Interviewer: The target is a putative pterin-4-alpha-carbinolamine dehydratase, with this sequence: MSNLHELKCEACHIDAPKVTDLELEEMLQGISQWRVIERDGIKQLEREFTFKNFKLAWAFSNKIAELAEAEFHHPTITLEWGKVTVCWWSHSAKGLHKNDFICAAKTDRCLE

The starting design is a 79-residue minibinder: SPKLRFSEEDEKILKILEKEGAFSFDLENIKATLKYSKDLSKKYGLTFKQVGSLRAKMAEQLYEQGYSPFSVKLEYIGN

The two are predicted to dock like this:
Amino acid sequence: MSNLHELKCEACHIDAPKVTDLELEEMLQGISQWRVIERDGIKQLEREFTFKNFKLAWAFSNKIAELAEAEFHHPTITLEWGKVTVCWWSHSAKGLHKNDFICAAKTDRCLE
Amino acid sequence: SPKLRFSEEDEKILKILEKEGAFSFDLENIKATLKYSKDLSKKYGLTFKQVGSLRAKMAEQLYEQGYSPFSVKLEYIGN
Repeated sequence: MSNLHELKCEACHIDAPKVTDLELEEMLQGISQWRVIERDGIKQLEREFTFKNFKLAWAFSNKIAELAEAEFHHPTITLEWGKVTVCWWSHSAKGLHKNDFICAAKTDRCLE
Repeated sequence: SPKLRFSEEDEKILKILEKEGAFSFDLENIKATLKYSKDLSKKYGLTFKQVGSLRAKMAEQLYEQGYSPFSVKLEYIGN
């Protein structure tokens, strides 16, 4: 298996190619707790993270914001009591790009 | 309805977001959305971290005031 979390996000250009279905299947194996959802015809990676209390969820959401700044790739972050929902997708690809899988894997590492 | 109270600095950020159409609050379902973009950074000097801090404080106040369920979403809008 590829170690997605060790990769650095690439610069993403206008009309960057989407991952193929085969690439999607392969990369999902490295982030098995993430699901592919579709909103308005655009595929996205989403995972819900649960925590014992508000403060733990809050701290995790801040780690994800820091990851986003470090990788120059930004997710949607929804904070609720004891829950953070993170959604990765790429505007330039109008769907999923390799960077989304890299950042999803790095998001999982923020639990450590 | 919720009474959200912030510092003078955070109120300034919220007013900017409201002015730019980057804040909405669904009072029926208690769901707030804050939007961040590079345009806000260029125009006002706002950082993703600053808007993220406001998101977190807003969620904390909804929790402290006893709302359940609620959510506060920070969404990144690309150029």

Where does it sit?

Designer: Its third strand pairs with the target strand spanning T76 to E80, while its third helix lies against the target's helical surface from F54 to A68. All structures and binding effects here are computed, not measured.

Interviewer: Binder S71 touches target E80, and K73 touches target T76 and T78. Does S71R/K73M improve affinity?

Designer: No, predicted affinity is about equal. R71 reaches target T78 and forms a salt bridge with E80, while M73 keeps lysine's contacts. The added charge pair brings no net gain, so the starting design remains the current lead.

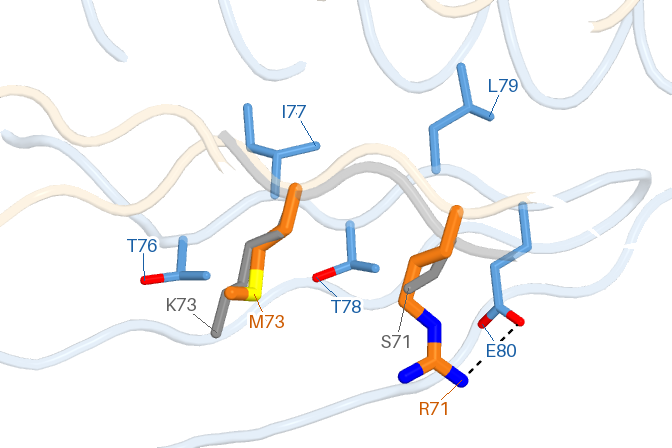
S71R/K73M beside target T76 to E80, with old side chains gray, new ones orange and target residues blue. Only one of the repeated predictions is pictured each time, with dashes for its possible hydrogen bonds; the text goes by what most predictions agree on, which may be fewer bonds.

Interviewer: Binder Y63 rests on target W81, and E75 grazes target T76. Does Y63E/E75R weaken or strengthen binding?

Designer: It sharply weakens predicted binding, leaving no reliable pose. Putting a charge beside tryptophan may be costly, but either mutation could be responsible.

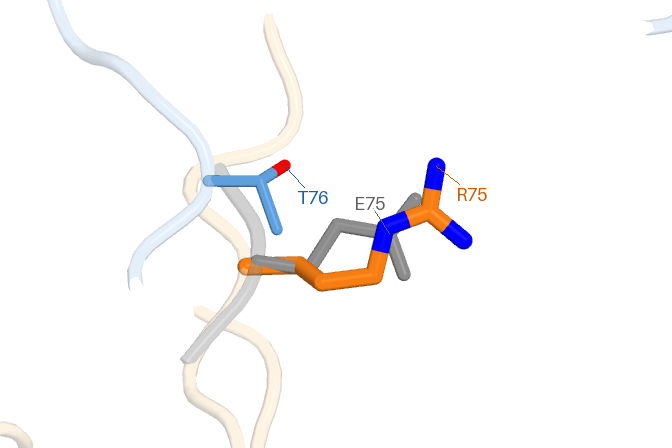
E75R near target T76, with the mutant laid onto the current lead's pose.

Interviewer: Binder F48 nestles among target A65, A68, H74 and I77. Does the F48V mutant hold on more tightly?

Designer: Seemingly not; its modelled grip loosens. V48 touches only target E69, probably lacking the ring's reach and shape. New contacts elsewhere, with target W58, H74 and P75, do not compensate.

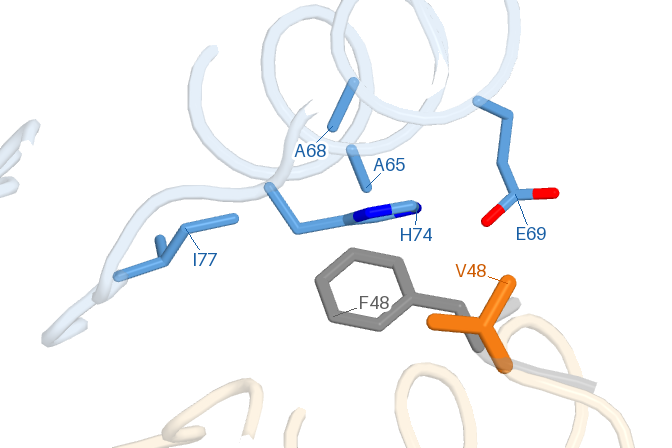
F48V among target A65, A68, E69, H74 and I77.

Interviewer: Near that same F48, binder R55 hydrogen-bonds to target S61. Does F48E/R55E give better affinity?

Designer: No, far poorer predicted affinity, with no dependable placement. Burying glutamate in a largely nonpolar patch is a likely penalty, though R55E may contribute.

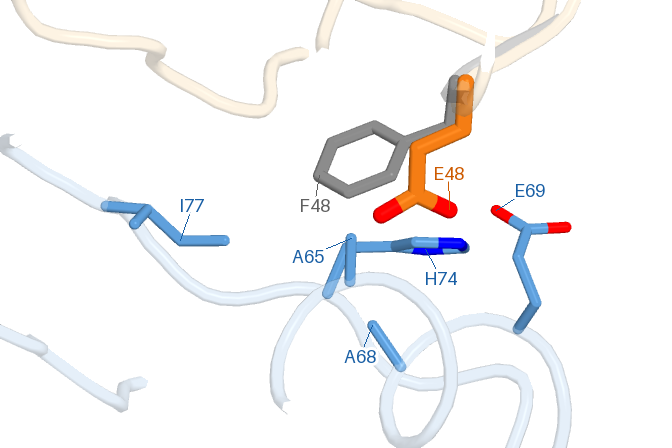
F48E overlaid on the current lead's pose, near target A65, A68, H74 and I77.

Interviewer: What does F48L alone do to binding at that patch?

Designer: It greatly weakens it in the prediction, and the pose becomes uncertain. Leucine and valine are both hydrophobic, so the patch seems to need more than that, perhaps a flat aromatic ring.

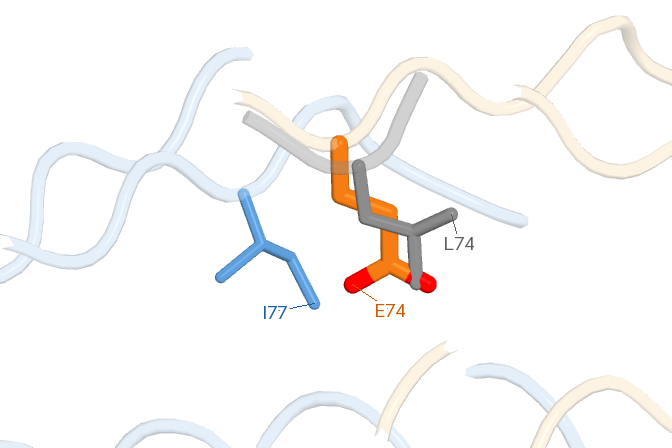
F48L with target A65, A68, E69, H74 and I77.

Interviewer: Binder E60 touches target F54 and forms a salt bridge with K55, while binder L74 pairs backbones with target I77. Does E60H/L74E grip more tightly?

Designer: Seemingly not; the computed grip loosens drastically, and no clear pose emerges. Losing the charge pair or placing a charge on the pairing strand could explain it.

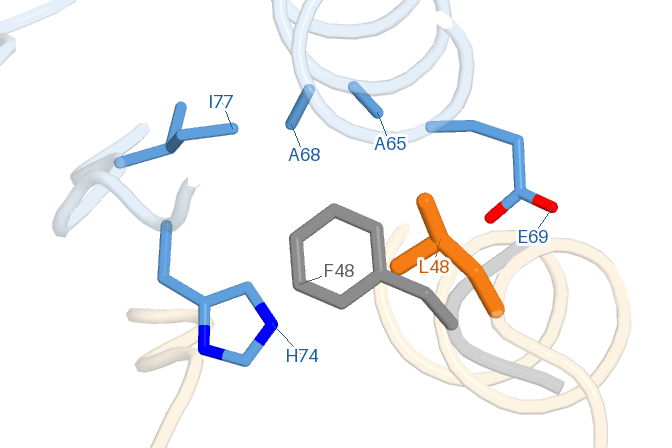
L74E beside target I77, superimposed on the current lead's pose.

Interviewer: At those same positions, does E60H/L74M give better affinity than the current lead?

Designer: No, predicted affinity is far poorer, again without a trustworthy pose. Keeping position 74 nonpolar is not enough alongside E60H, although methionine might itself fit badly.

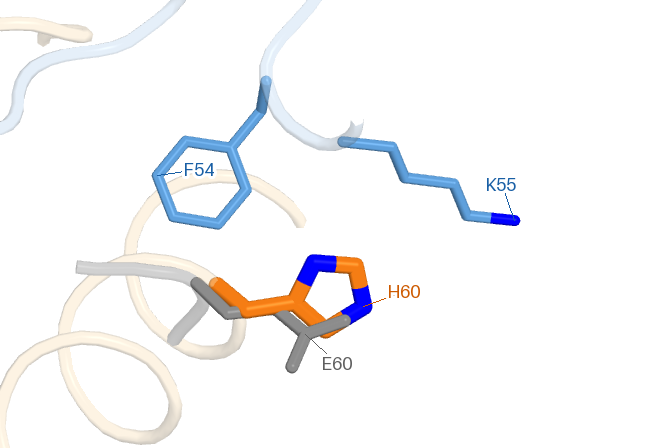
E60H beside target F54 and K55.

Interviewer: Binder E9 has no lasting target contact, and V72 pairs backbones with target L79. Does E9K/V72I weaken or strengthen binding?

Designer: It weakens predicted binding. I72 keeps the backbone bond, K9 stays off the target, and binder K49 gains a salt bridge to target E66. These contacts do not explain the decline.

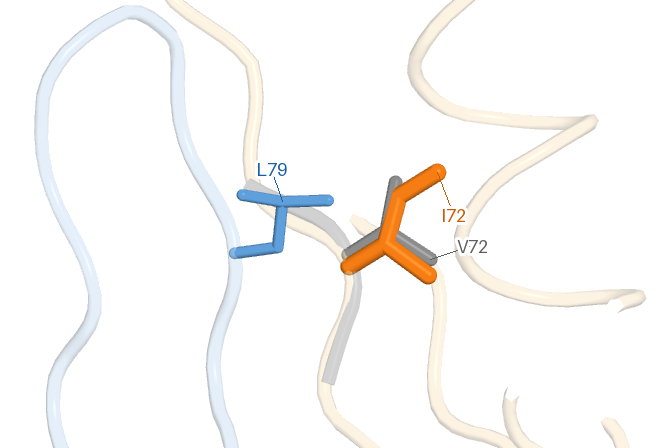
V72I beside target L79.

Interviewer: Back to binder E60, by target F54 and K55, and binder L74, opposite target I77. Does E60D/L74Y hold more tightly?

Designer: Seemingly not; its modelled hold is much looser and its placement unresolved. Aspartate keeps the charge, so its shorter reach or tyrosine's bulk may be the trouble.

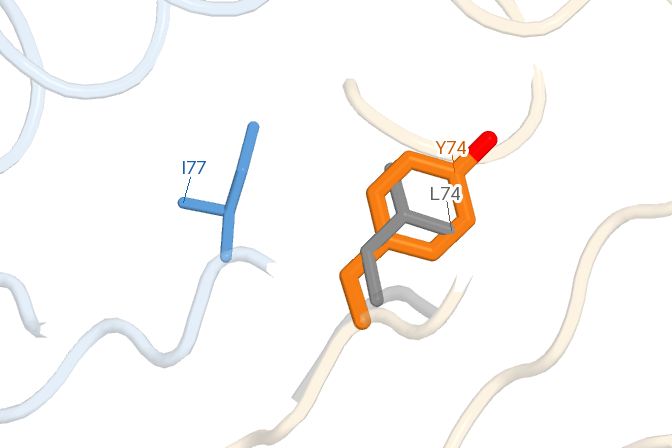
L74Y beside target I77.

Interviewer: Does S71K/K73Y, where the binder meets target E80, T76 and T78, improve affinity?

Designer: No, predicted affinity is far poorer, with no convincing pose. Since arginine and methionine are tolerated here, the rigid tyrosine ring is a plausible cause, but it is not tested alone.

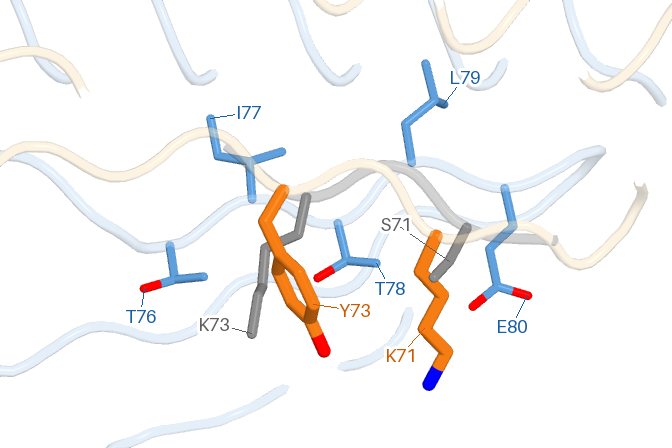
S71K/K73Y along target T76 to E80.

Interviewer: Does Y63N, replacing the binder ring that rests on target W81, weaken or strengthen binding?

Designer: It strengthens predicted binding greatly, and this mutant becomes the current lead. N63 hydrogen-bonds to target W81 and touches F54, although binder F48 loses contact with target I77. A small neutral amide may suit this aromatic corner by offering a polar partner without a charge.

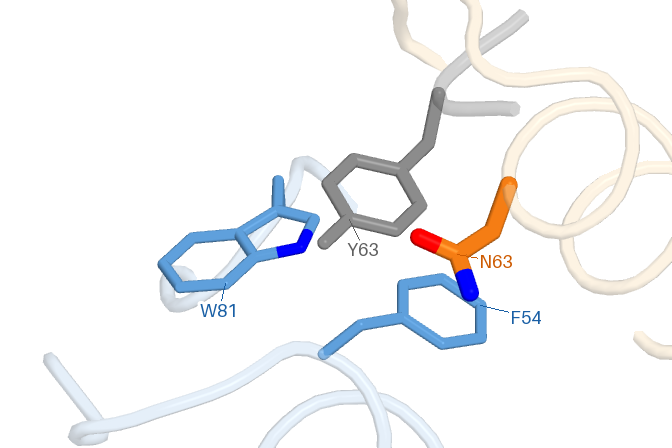
Y63N beside target F54 and W81.

Interviewer: Binder L27 lies in a loop without persistent target contact. Does L27F tighten the hold?

Designer: Seemingly not; the computed grip loosens greatly. F27 does not engage the target either, so contacts offer no explanation. The larger ring might disturb the binder's own fold.

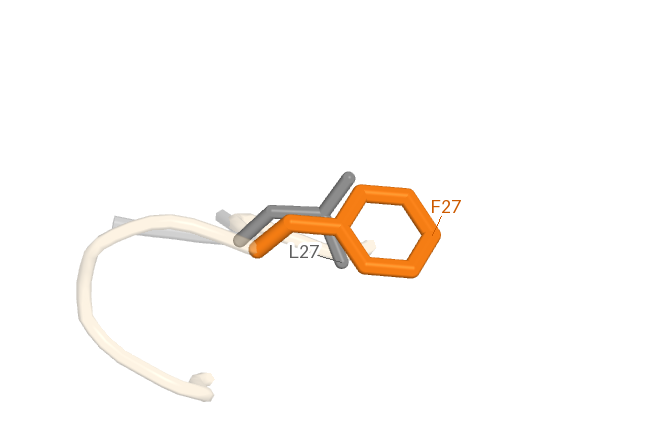
L27F, with no target residue close enough to draw.

Interviewer: Binder S7 sits in a loop off the interface, and R55 now hydrogen-bonds to target S61 and N62. Does S7N/R55M give better affinity?

Designer: Yes, better predicted affinity, and both mutations join the current lead. N7 stays off the target, while M55 leans on target I77. Binder F48 regains I77, reaches target P75 and makes a backbone hydrogen bond to target E69. Nonpolar packing may serve better here than arginine's hydrogen bonds, though S7N could contribute.

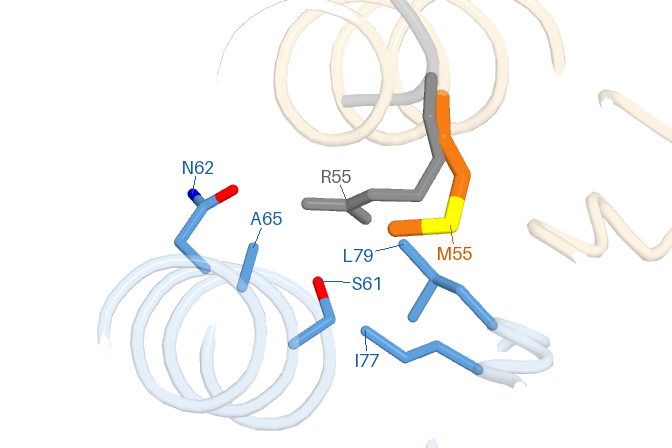
R55M among target S61, N62, A65, I77 and L79.

Interviewer: Binder G52 brushes target N62 and A65, and N63 now just rests on target F54. Does G52A/N63Y weaken or strengthen binding?

Designer: It strengthens predicted binding, so both are carried forward. A52 grazes target A65, and Y63 spans target F54 and W81. Binder M55 reaches target L79, and binder E60 meets target W58, though binder A56 loses its backbone bond to W58. Alanine may steady the helix, and tyrosine may fit better in these altered surroundings than at the start, but neither effect is isolated.

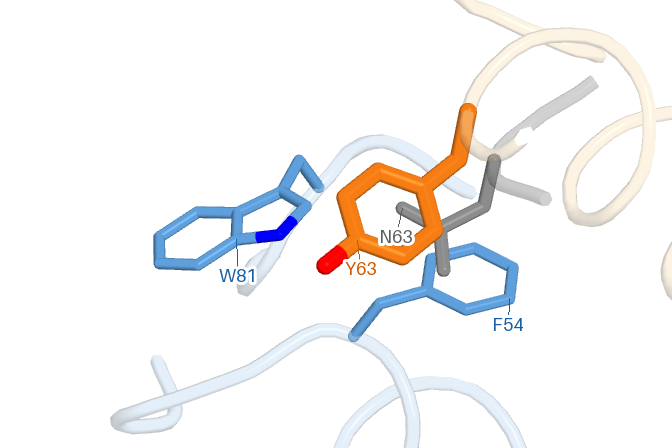
N63Y beside target F54 and W81.

Interviewer: With binder A52 skimming target A65, and K57 against target W58, does A52L/K57R hold more tightly?

Designer: Seemingly not; its modelled grip loosens. L52 touches target S61, N62 and A65, and R57 stays on W58. However, binder K49, M55 and Y63 lose target E69, I77 and F54, respectively. Leucine may wedge the helix away.

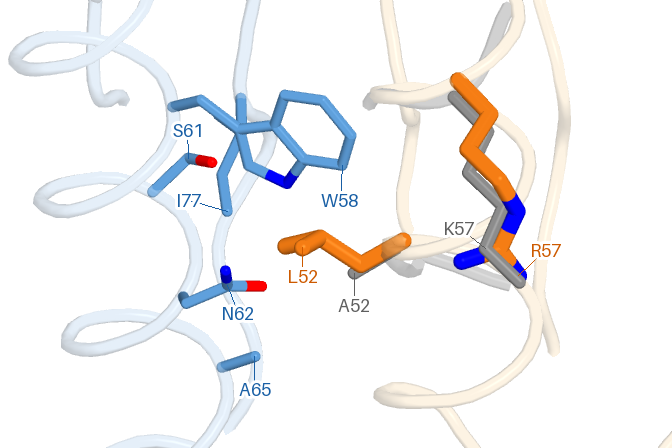
A52L/K57R with target W58, S61, N62, A65 and I77.

Interviewer: Binder K49 touches target E69 and forms a salt bridge with E66, while binder G78 grazes target H91. Does K49F/G78N improve affinity?

Designer: No, predicted affinity is poorer. F49 lies against target A65, E66 and E69, and N78 still only brushes H91. A ring cannot replace the salt bridge, so these acidic neighbours probably favor lysine, though G78N may share the blame.

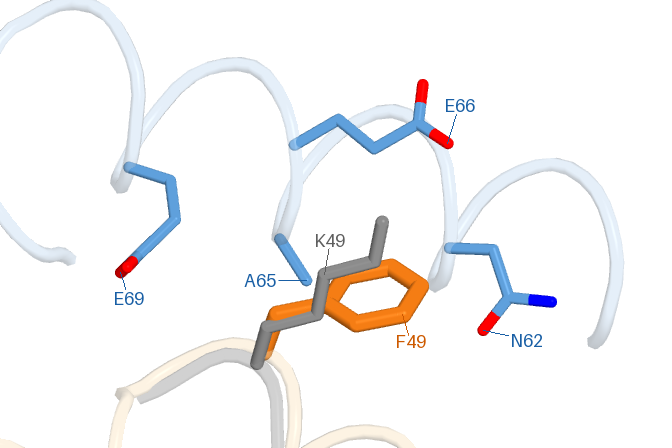
K49F with target N62, A65, E66 and E69.

Interviewer: Which design comes out best overall?

Designer: The one carrying S7N/G52A/R55M, with tyrosine restored at 63. It has a confidently modelled interface and is predicted to bind far better than the start: SPKLRFNEEDEKILKILEKEGAFSFDLENIKATLKYSKDLSKKYGLTFKQVASLMAKMAEQLYEQGYSPFSVKLEYIGN

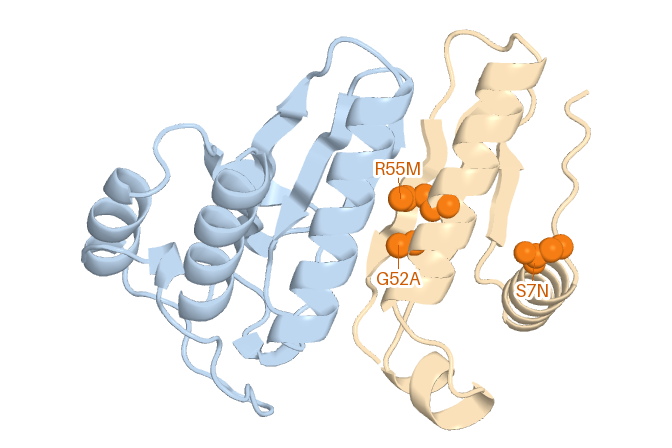
The final complex, with the target pale blue, the binder pale orange and side chains that differ from the start as orange spheres.

Interviewer: What does this target want from a binder?

Designer: The predictions favor a paired strand beside a closely fitting helix. Binder V72 and L74 supply backbone bonds to target L79 and I77. The clearest side-chain preference is phenylalanine at binder 48, against target A65, A68, H74, P75 and I77, where valine and leucine both fall short.

Binder 63 suits a neutral partner for target F54 and W81, asparagine or tyrosine depending on its surroundings. With less certainty, since the mutations come in pairs, the predictions favor methionine at 55 against target I77 and L79, a small alanine at 52, lysine at 49 facing target E66, and keeping binder E60 and L74.

They argue against acidic residues at binder 48, 63 or 74 and bulky replacements at 52, 73 or 74, again on paired evidence. They also disfavor phenylalanine at binder 27, even though it lies outside the interface.